User: The target is the molybdopterin synthase sulfur carrier subunit.

Target sequence: MVSRCQVEVLYFAESAEITGIRSETISVPQEIKALQLWNEIETRHPGLADIRNQVIFAVRQEYAELGHQLLLLQSGDEIAIIPPISGG

Starting antibody Fv: VH: QVQLVQSGAEVKKPGASVKVSCKASGYTVTLRAIHWVRQAPGQGLEWMGYIFMRRGKTNYHQNFKDRVTMTRDTSISTAYMELSRLRSDDTAVYYCARVNGTEPFKEYMDPWGQGTTVTVSS VL: DIVMSQSPSSLSASVGDRVTITCKSSQSILITANGMSVLAWYQQKPGKSPKLLIYWASNRFSGVPDRFSGSGSGTDFTLTISSLQPEDFATYYCQQDRYGSTFGQGTKLEIK

Predicted complex (target, then binder):
Amino acid sequence: MVSRCQVEVLYFAESAEITGIRSETISVPQEIKALQLWNEIETRHPGLADIRNQVIFAVRQEYAELGHQLLLLQSGDEIAIIPPISGG
Amino acid sequence: QVQLVQSGAEVKKPGASVKVSCKASGYTVTLRAIHWVRQAPGQGLEWMGYIFMRRGKTNYHQNFKDRVTMTRDTSISTAYMELSRLRSDDTAVYYCARVNGTEPFKEYMDPWGQGTTVTVSS
Amino acid sequence: DIVMSQSPSSLSASVGDRVTITCKSSQSILITANGMSVLAWYQQKPGKSPKLLIYWASNRFSGVPDRFSGSGSGTDFTLTISSLQPEDFATYYCQQDRYGSTFGQGTKLEIK
């Protein structure tokens, strides 16, 4: 069983325009694959599918691409959504 | 050249409404939010809220939430701020400003419009 | 709301002086995801719209003279003008944009 934690997702640039918000708090497993974390975020904001293949996460000043990379999260962590440079 | 050009000065009576326009040029308007900031004579800058131009979603400062409406018309690249039930202390210069950035997460406000003076007097 | 407190509220100085203006937020405006603080500095001259000087605490905006610099992180921030020029006499505002947007009350820089 993986404990859950409360994290803040921060939306920048095109991701903020798509979601219509600049941040939100969500509950996620403390151990979660980057792609699974994206899927939870995309379920909340389906329009983010438009930028899925170009997105990178930033957590505690380290970058993670979407994939099978395991993220180790704690309550109070911030997850920055870094969209592609070209938004069209 | 990126520009924000605002509508002209307004003189209003207490209880009226004012609607200020902010026409954007030189960039794709649906990619950047617009903020509204006012400044009473001799006072500092007061943030009023912003609008996402793509979807029209707004976030208003609590002090203006029940009197301000921000809208846009993307077909003419224009944002609007309407303030209702005007009082004499709403006399101010009203600015629009674009959110911009060269990196996705290093956004800043540039450019600013030239300002629109609204005078509320009986 | 986050309160942004500037110090001093006004300042008299001479051309050539080094000037330091501080800005303190009531809570941290650091984004721990990327280690950067969402703080900007603006210059405003009478009758003109604000002009961006510094964004994200320390990034000098395009065209801004290098005598302007910003520093600080989290809650405590400083704008420094290393050698005042006649055109620098203006009012300066800090602004946080982490939690909504809040401006400091301003610092009026006047010629001595």

Advisor: All structures and binding outcomes here are predicted rather than measured.

User: Numbering runs sequentially along each chain, with H: for heavy, L: for light and no prefix for the target. H:Pro104, in CDR-H3, rests against Ile82 and Pro83. H:P104G would impair recognition of the target. True?

Advisor: Not true; predicted recognition improves, and this variant becomes the baseline. Glycine only grazes Phe12, Ala13, Pro83 and Ile85, so the gain may come from freeing a backbone that proline constrains.

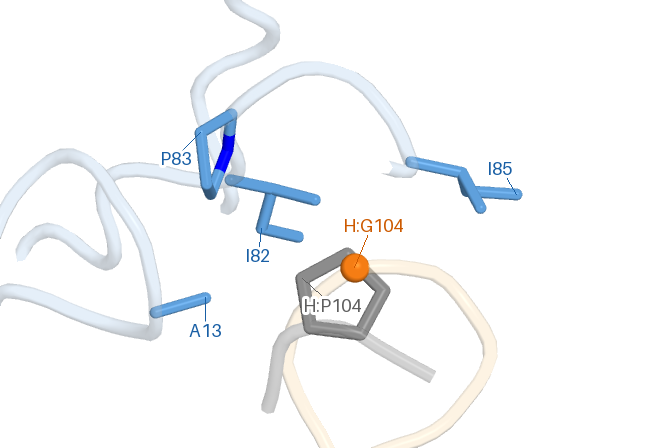
H:P104G beside Ala13, Ile82, Pro83 and Ile85, with the old side chain gray, the new one orange and target residues blue. Throughout, dashed lines are the polar contacts of just the one model drawn; the description keeps to bonds found in a majority of the models.

User: H:Arg54, in CDR-H2, forms a salt bridge with Glu14 on a target helix. Tell me if H:R54Y compromises binding.

Advisor: Yes, predicted binding is compromised. Tyrosine merely brushes Glu17, and losing the charge pair on this acidic helix is a plausible cause. The baseline keeps arginine.

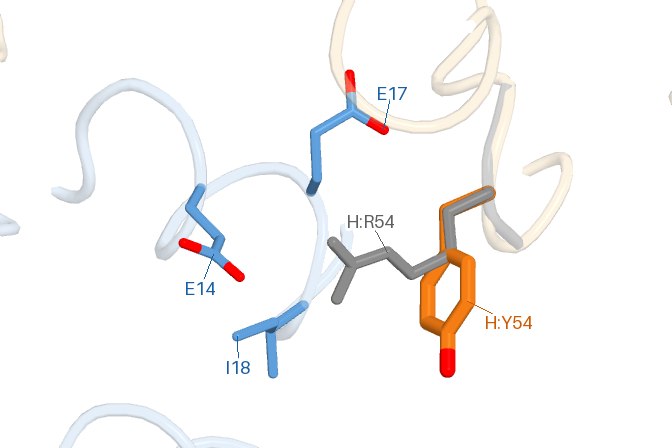
H:R54Y with Glu14, Glu17 and Ile18.

User: H:Gly104 lightly touches Phe12, Ala13, Pro83 and Ile85. Is H:G104E likely to hurt the interaction?

Advisor: Yes, it is predicted to hurt, so glycine stays. Glutamate finds no lasting partner. Its charge probably suits these nonpolar neighbors poorly, and it gives up some of glycine's backbone freedom.

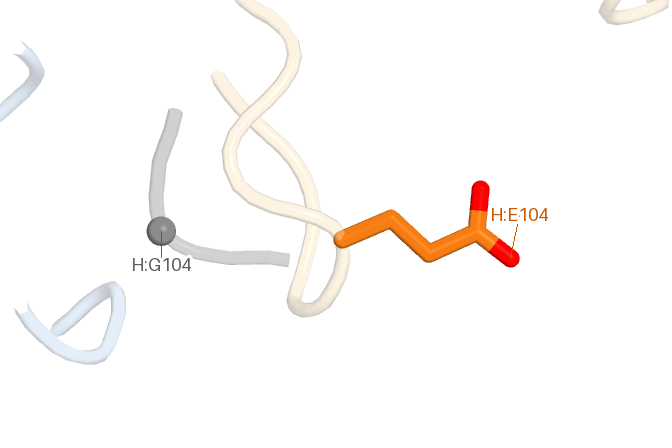
H:G104E, with the previous binder overlaid on the new pose.

User: L:Asn34, in CDR-L1, skims Gln61 and Tyr63. Does L:N34L improve or worsen binding?

Advisor: It improves predicted binding greatly and joins the baseline. Leucine packs against Phe12 and Ala80. It is close to asparagine in size but nonpolar, so it likely covers this hydrophobic patch without the cost of burying an amide that needs hydrogen bond partners.

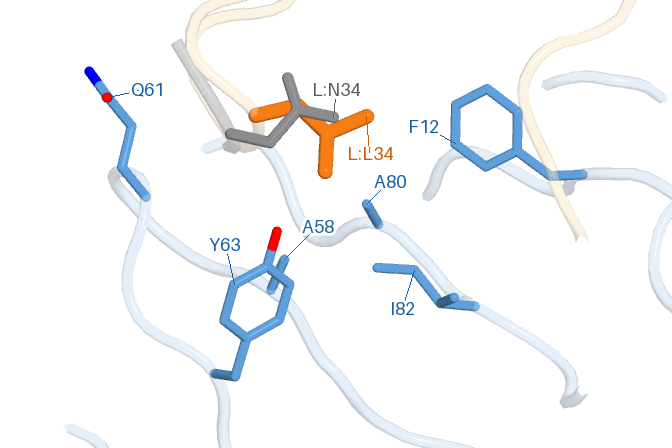
L:N34L among Phe12, Gln61, Tyr63 and Ala80.

User: L:Ile31 lies against Leu10 and Phe12, while L:Asn59, in CDR-L2, has no stable contact. Does L:I31V/L:N59D reduce the binder's hold?

Advisor: No, the modelled hold is about the same, and the baseline stands. The shorter valine just reaches Leu10 and Glu78, and aspartate stays off the target. Elsewhere, H:Met53 gains a backbone hydrogen bond to Glu17, which might offset the lost packing.

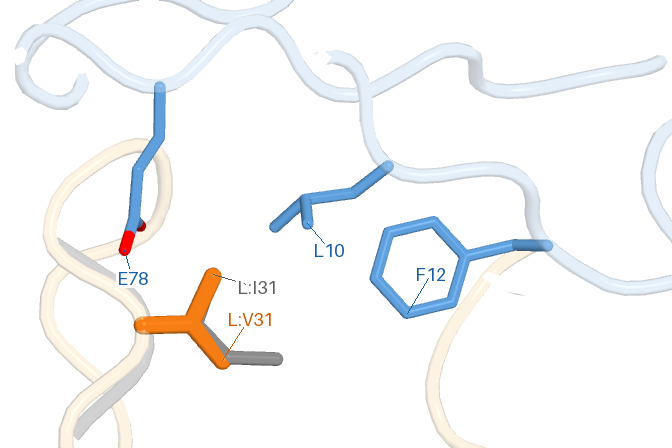
L:I31V with Leu10, Phe12 and Glu78.

User: In this baseline H:Arg54 leans on Glu17, while H:Glu107, in CDR-H3, touches Ala13 and hydrogen bonds to its backbone. H:R54Y/H:E107Y would impair recognition. True?

Advisor: True, predicted recognition is impaired, and neither substitution is kept. H:Tyr54 contacts Glu17 and Ile18, with a backbone hydrogen bond to Glu17. H:Tyr107 bonds to the Tyr11 backbone and meets Phe12 and Arg22. H:Leu31 also reaches Glu14, and the H:Met53 backbone bonds to Glu17. These added contacts don't explain the decline. H:R54Y is unfavorable alone on an earlier baseline, so the effect of H:E107Y is unclear.

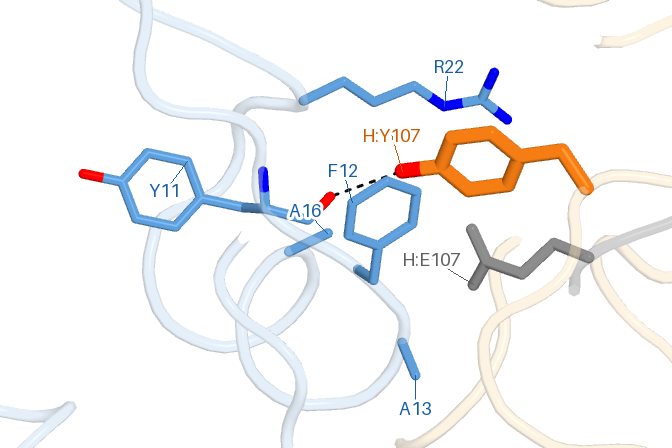
H:E107Y with Tyr11, Phe12, Ala13 and Arg22.

User: H:Phe52, in CDR-H2, covers Ala16, Glu17 and Gly20. Tell me if H:F52I compromises binding.

Advisor: Yes, computed binding weakens, so phenylalanine remains. Isoleucine retains Glu17 and Gly20 but loses Ala16. A flat ring probably spans the small residues at this helix end better than a branched side chain.

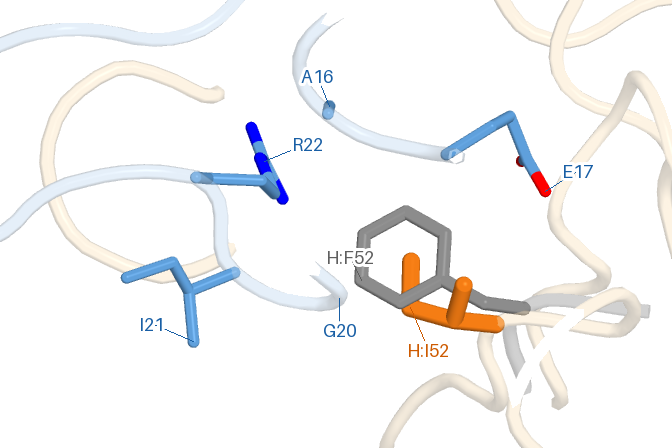
H:F52I with Ala16, Glu17 and Gly20.

User: L:Ile29, in CDR-L1, makes no consistent target contact. Is L:I29V likely to hurt the interaction?

Advisor: No, the predicted interaction stays about the same. Valine doesn't engage the target either, and the loop appears to tolerate a smaller branched residue. The baseline is unchanged.

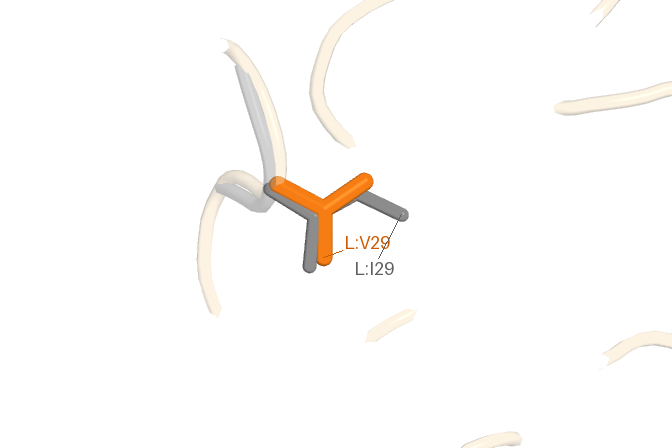
Close-up of L:I29V.

User: H:Glu103 grazes Ile85, and L:Gly35 grazes Gln61. Does H:E103R/L:G35A improve or worsen binding?

Advisor: It worsens predicted binding, and both are dropped. Arginine still only brushes Ile85, while alanine presses against Gln61. The charge reversal could be responsible, or the added methyl could strain CDR-L1; this pair cannot separate them.

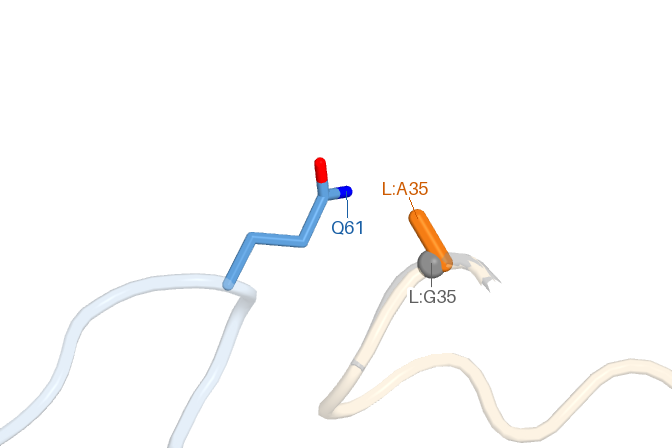
L:G35A beside Gln61.

User: L:Ala33 nestles against Glu78, and its backbone hydrogen bonds to both Glu78 and the Gln61 backbone. Does L:A33N reduce the hold?

Advisor: Yes, the predicted hold falls sharply, so alanine stays. The variant has no reliable modelled placement from which to read contacts. Backbone bonds draw this loop close to the target, probably leaving too little room for asparagine.

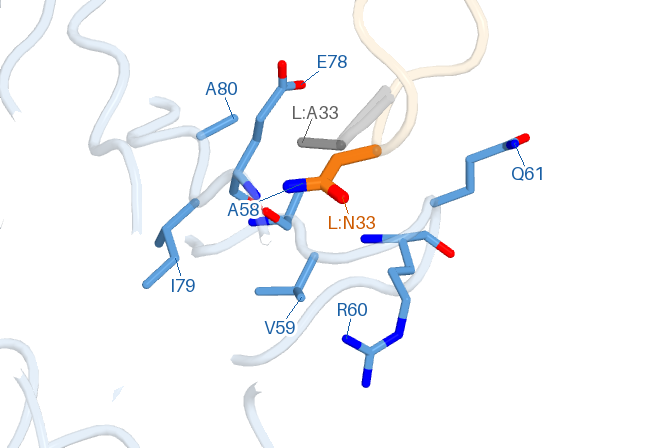
L:A33N overlaid on the earlier pose, with Ala58, Gln61, Glu78 and Ala80.

User: L:Trp56, in CDR-L2, sits against Phe12. L:W56L would impair recognition. True?

Advisor: True, recognition is expected to suffer, and tryptophan is retained. Leucine makes no persistent target contact. Although hydrophobic, it seems to lack the reach that brings the broad indole ring to Phe12.

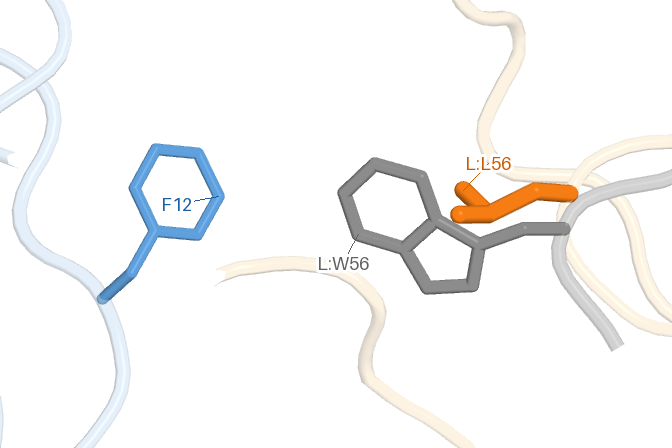
L:W56L beside Phe12.

User: H:Ala33, in CDR-H1, hydrogen bonds to Glu17 through its backbone, and L:Gly35 skims Gln61. Tell me if H:A33S/L:G35E compromises binding.

Advisor: Yes, predicted binding is severely compromised, and the baseline stands. Serine preserves the backbone bond and glutamate packs against Gln61, so the contacts offer no clear cause. Both variants that replace L:Gly35 fare worse, suggesting a need for its small size or flexibility, but neither isolates it.

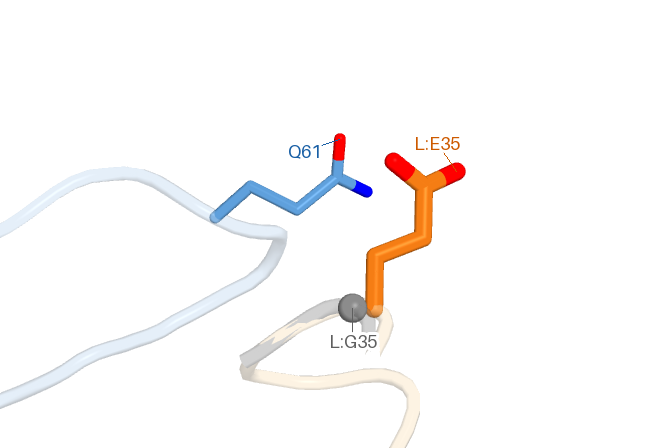
L:G35E beside Gln61.

User: Back to H:Phe52, over Ala16, Glu17 and Gly20. Is H:F52Y likely to hurt the interaction?

Advisor: No, the computed interaction is about level. Tyrosine covers the same residues, supporting the idea that the ring matters and the hydroxyl adds little. The baseline keeps phenylalanine.

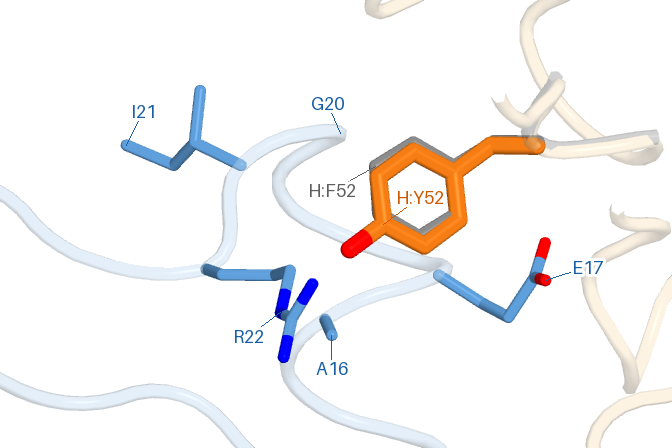
H:F52Y with Ala16, Glu17 and Gly20.

User: L:Leu34 fits against Phe12 and Ala80. Does L:L34W improve or worsen binding?

Advisor: It worsens predicted binding greatly, so leucine stays. No trustworthy bound arrangement emerges. Taken with asparagine's result, this suggests a site that favors nonpolar side chains but cannot accommodate one as bulky as tryptophan.

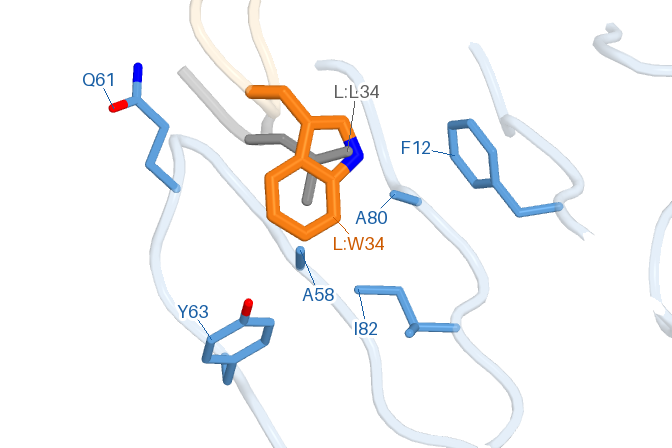
L:L34W among Phe12, Tyr63, Ala80 and Ile82.

User: H:Phe52 spans Ala16, Glu17 and Gly20, and H:Arg54 also touches Glu17. Does H:F52R/H:R54Y reduce the hold?

Advisor: Yes, the modelled hold is reduced, and neither is adopted. Both positions keep those contacts, and H:Arg52 adds a salt bridge to Glu17 but sits near the target's Arg22. That repulsion or the lost ring may outweigh the bridge, though H:R54Y could also account for the decline.

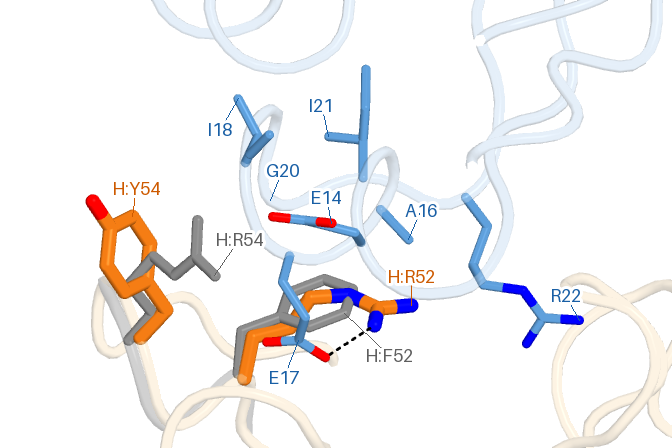
H:F52R/H:R54Y with Glu14, Ala16, Glu17, Gly20 and Arg22.

User: H:Arg55 hydrogen bonds to the Thr19 backbone, while H:Gly101, in CDR-H3, has no regular target partner. H:R55Q/H:G101W would impair recognition. True?

Advisor: Not true; predicted recognition improves, and both enter the baseline. Glutamine bonds to the Glu17 backbone, and tryptophan lies across Ala13, Glu14 and Glu17. Covering more of the helix is a plausible benefit, but the shifted hydrogen bond may also help, so the credit belongs to the pair.

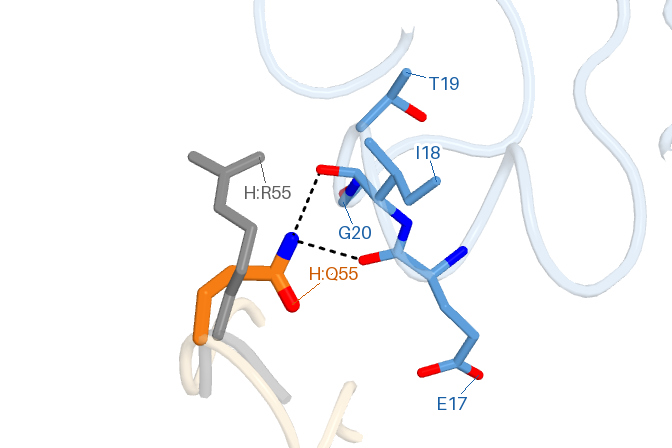
H:R55Q with Glu17, Ile18, Thr19 and Gly20.

User: H:Lys57, in CDR-H2, rests on Gly20. Tell me if H:K57L compromises binding.

Advisor: No, predicted binding is intact at about the same level. Leucine also rests on Gly20, so this contact probably relies on the carbon chain more than the charge. Lysine stays in the baseline.

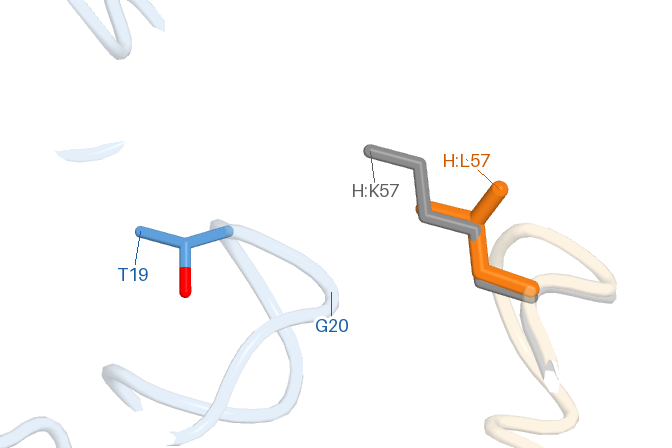
H:K57L with Thr19 and Gly20.

User: L:Thr32 hydrogen bonds to Glu78 through both its backbone and its side chain. Is L:T32N likely to hurt the interaction?

Advisor: No, the interaction is expected to stay much the same, and the baseline keeps threonine. Asparagine retains only the backbone bond, suggesting that the hydroxyl's bond contributes little overall, perhaps because water can replace it.

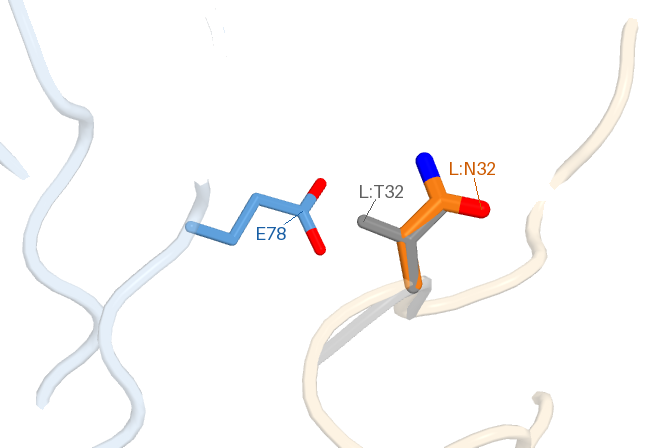
L:T32N beside Glu78.

User: Which variant ranks best overall?

Advisor: The one carrying H:R55Q/H:G101W/H:P104G/L:N34L. Its predicted binding is far better than the starting design's, and its interface is modelled with confidence.

Its sequence: VH: QVQLVQSGAEVKKPGASVKVSCKASGYTVTLRAIHWVRQAPGQGLEWMGYIFMRQGKTNYHQNFKDRVTMTRDTSISTAYMELSRLRSDDTAVYYCARVNWTEGFKEYMDPWGQGTTVTVSS VL: DIVMSQSPSSLSASVGDRVTITCKSSQSILITALGMSVLAWYQQKPGKSPKLLIYWASNRFSGVPDRFSGSGSGTDFTLTISSLQPEDFATYYCQQDRYGSTFGQGTKLEIK

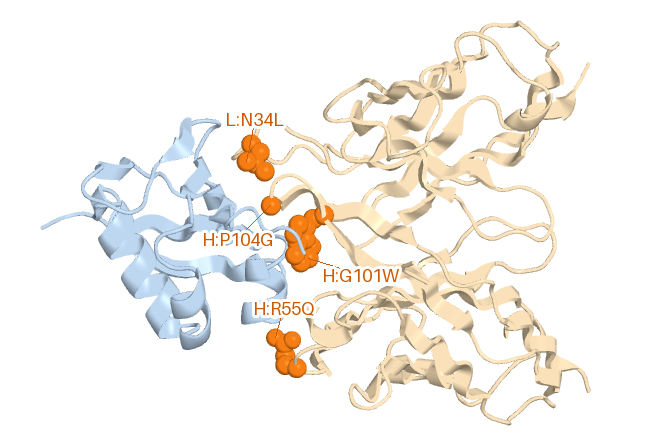
The whole final complex, with the target pale blue, the binder pale orange and side chains that differ from the start as orange spheres.

User: What does this target want from a binder?

Advisor: The predictions favor nonpolar cover around Phe12, supplied by L:Ile31, L:Leu34, L:Trp56 and H:Phe105. Size appears to matter, with a medium aliphatic side chain preferred at L:34 and a large aromatic at L:56. Along the helix bearing Glu17, they favor phenylalanine or tyrosine at H:52, and H:Trp101 together with H:Gln55. Within CDR-H3, glycine suits H:104.

Polar contacts surround this packing. The backbones of L:Thr32 and L:Ala33 bond to Glu78, that of L:Ala33 also to Gln61, and that of H:Ala33 to Glu17, while H:Glu107 bonds to the Ala13 backbone. L:Asp97 pairs with Arg22, and L:Arg98 with Glu8 and Glu78, although no variant tests those salt bridges.

The predictions argue most strongly against enlarging L:Ala33 to asparagine or L:Leu34 to tryptophan. They also disfavor isoleucine at H:52, tyrosine at H:54, proline or glutamate at H:104, leucine at L:56 and, less certainly, replacing L:Gly35.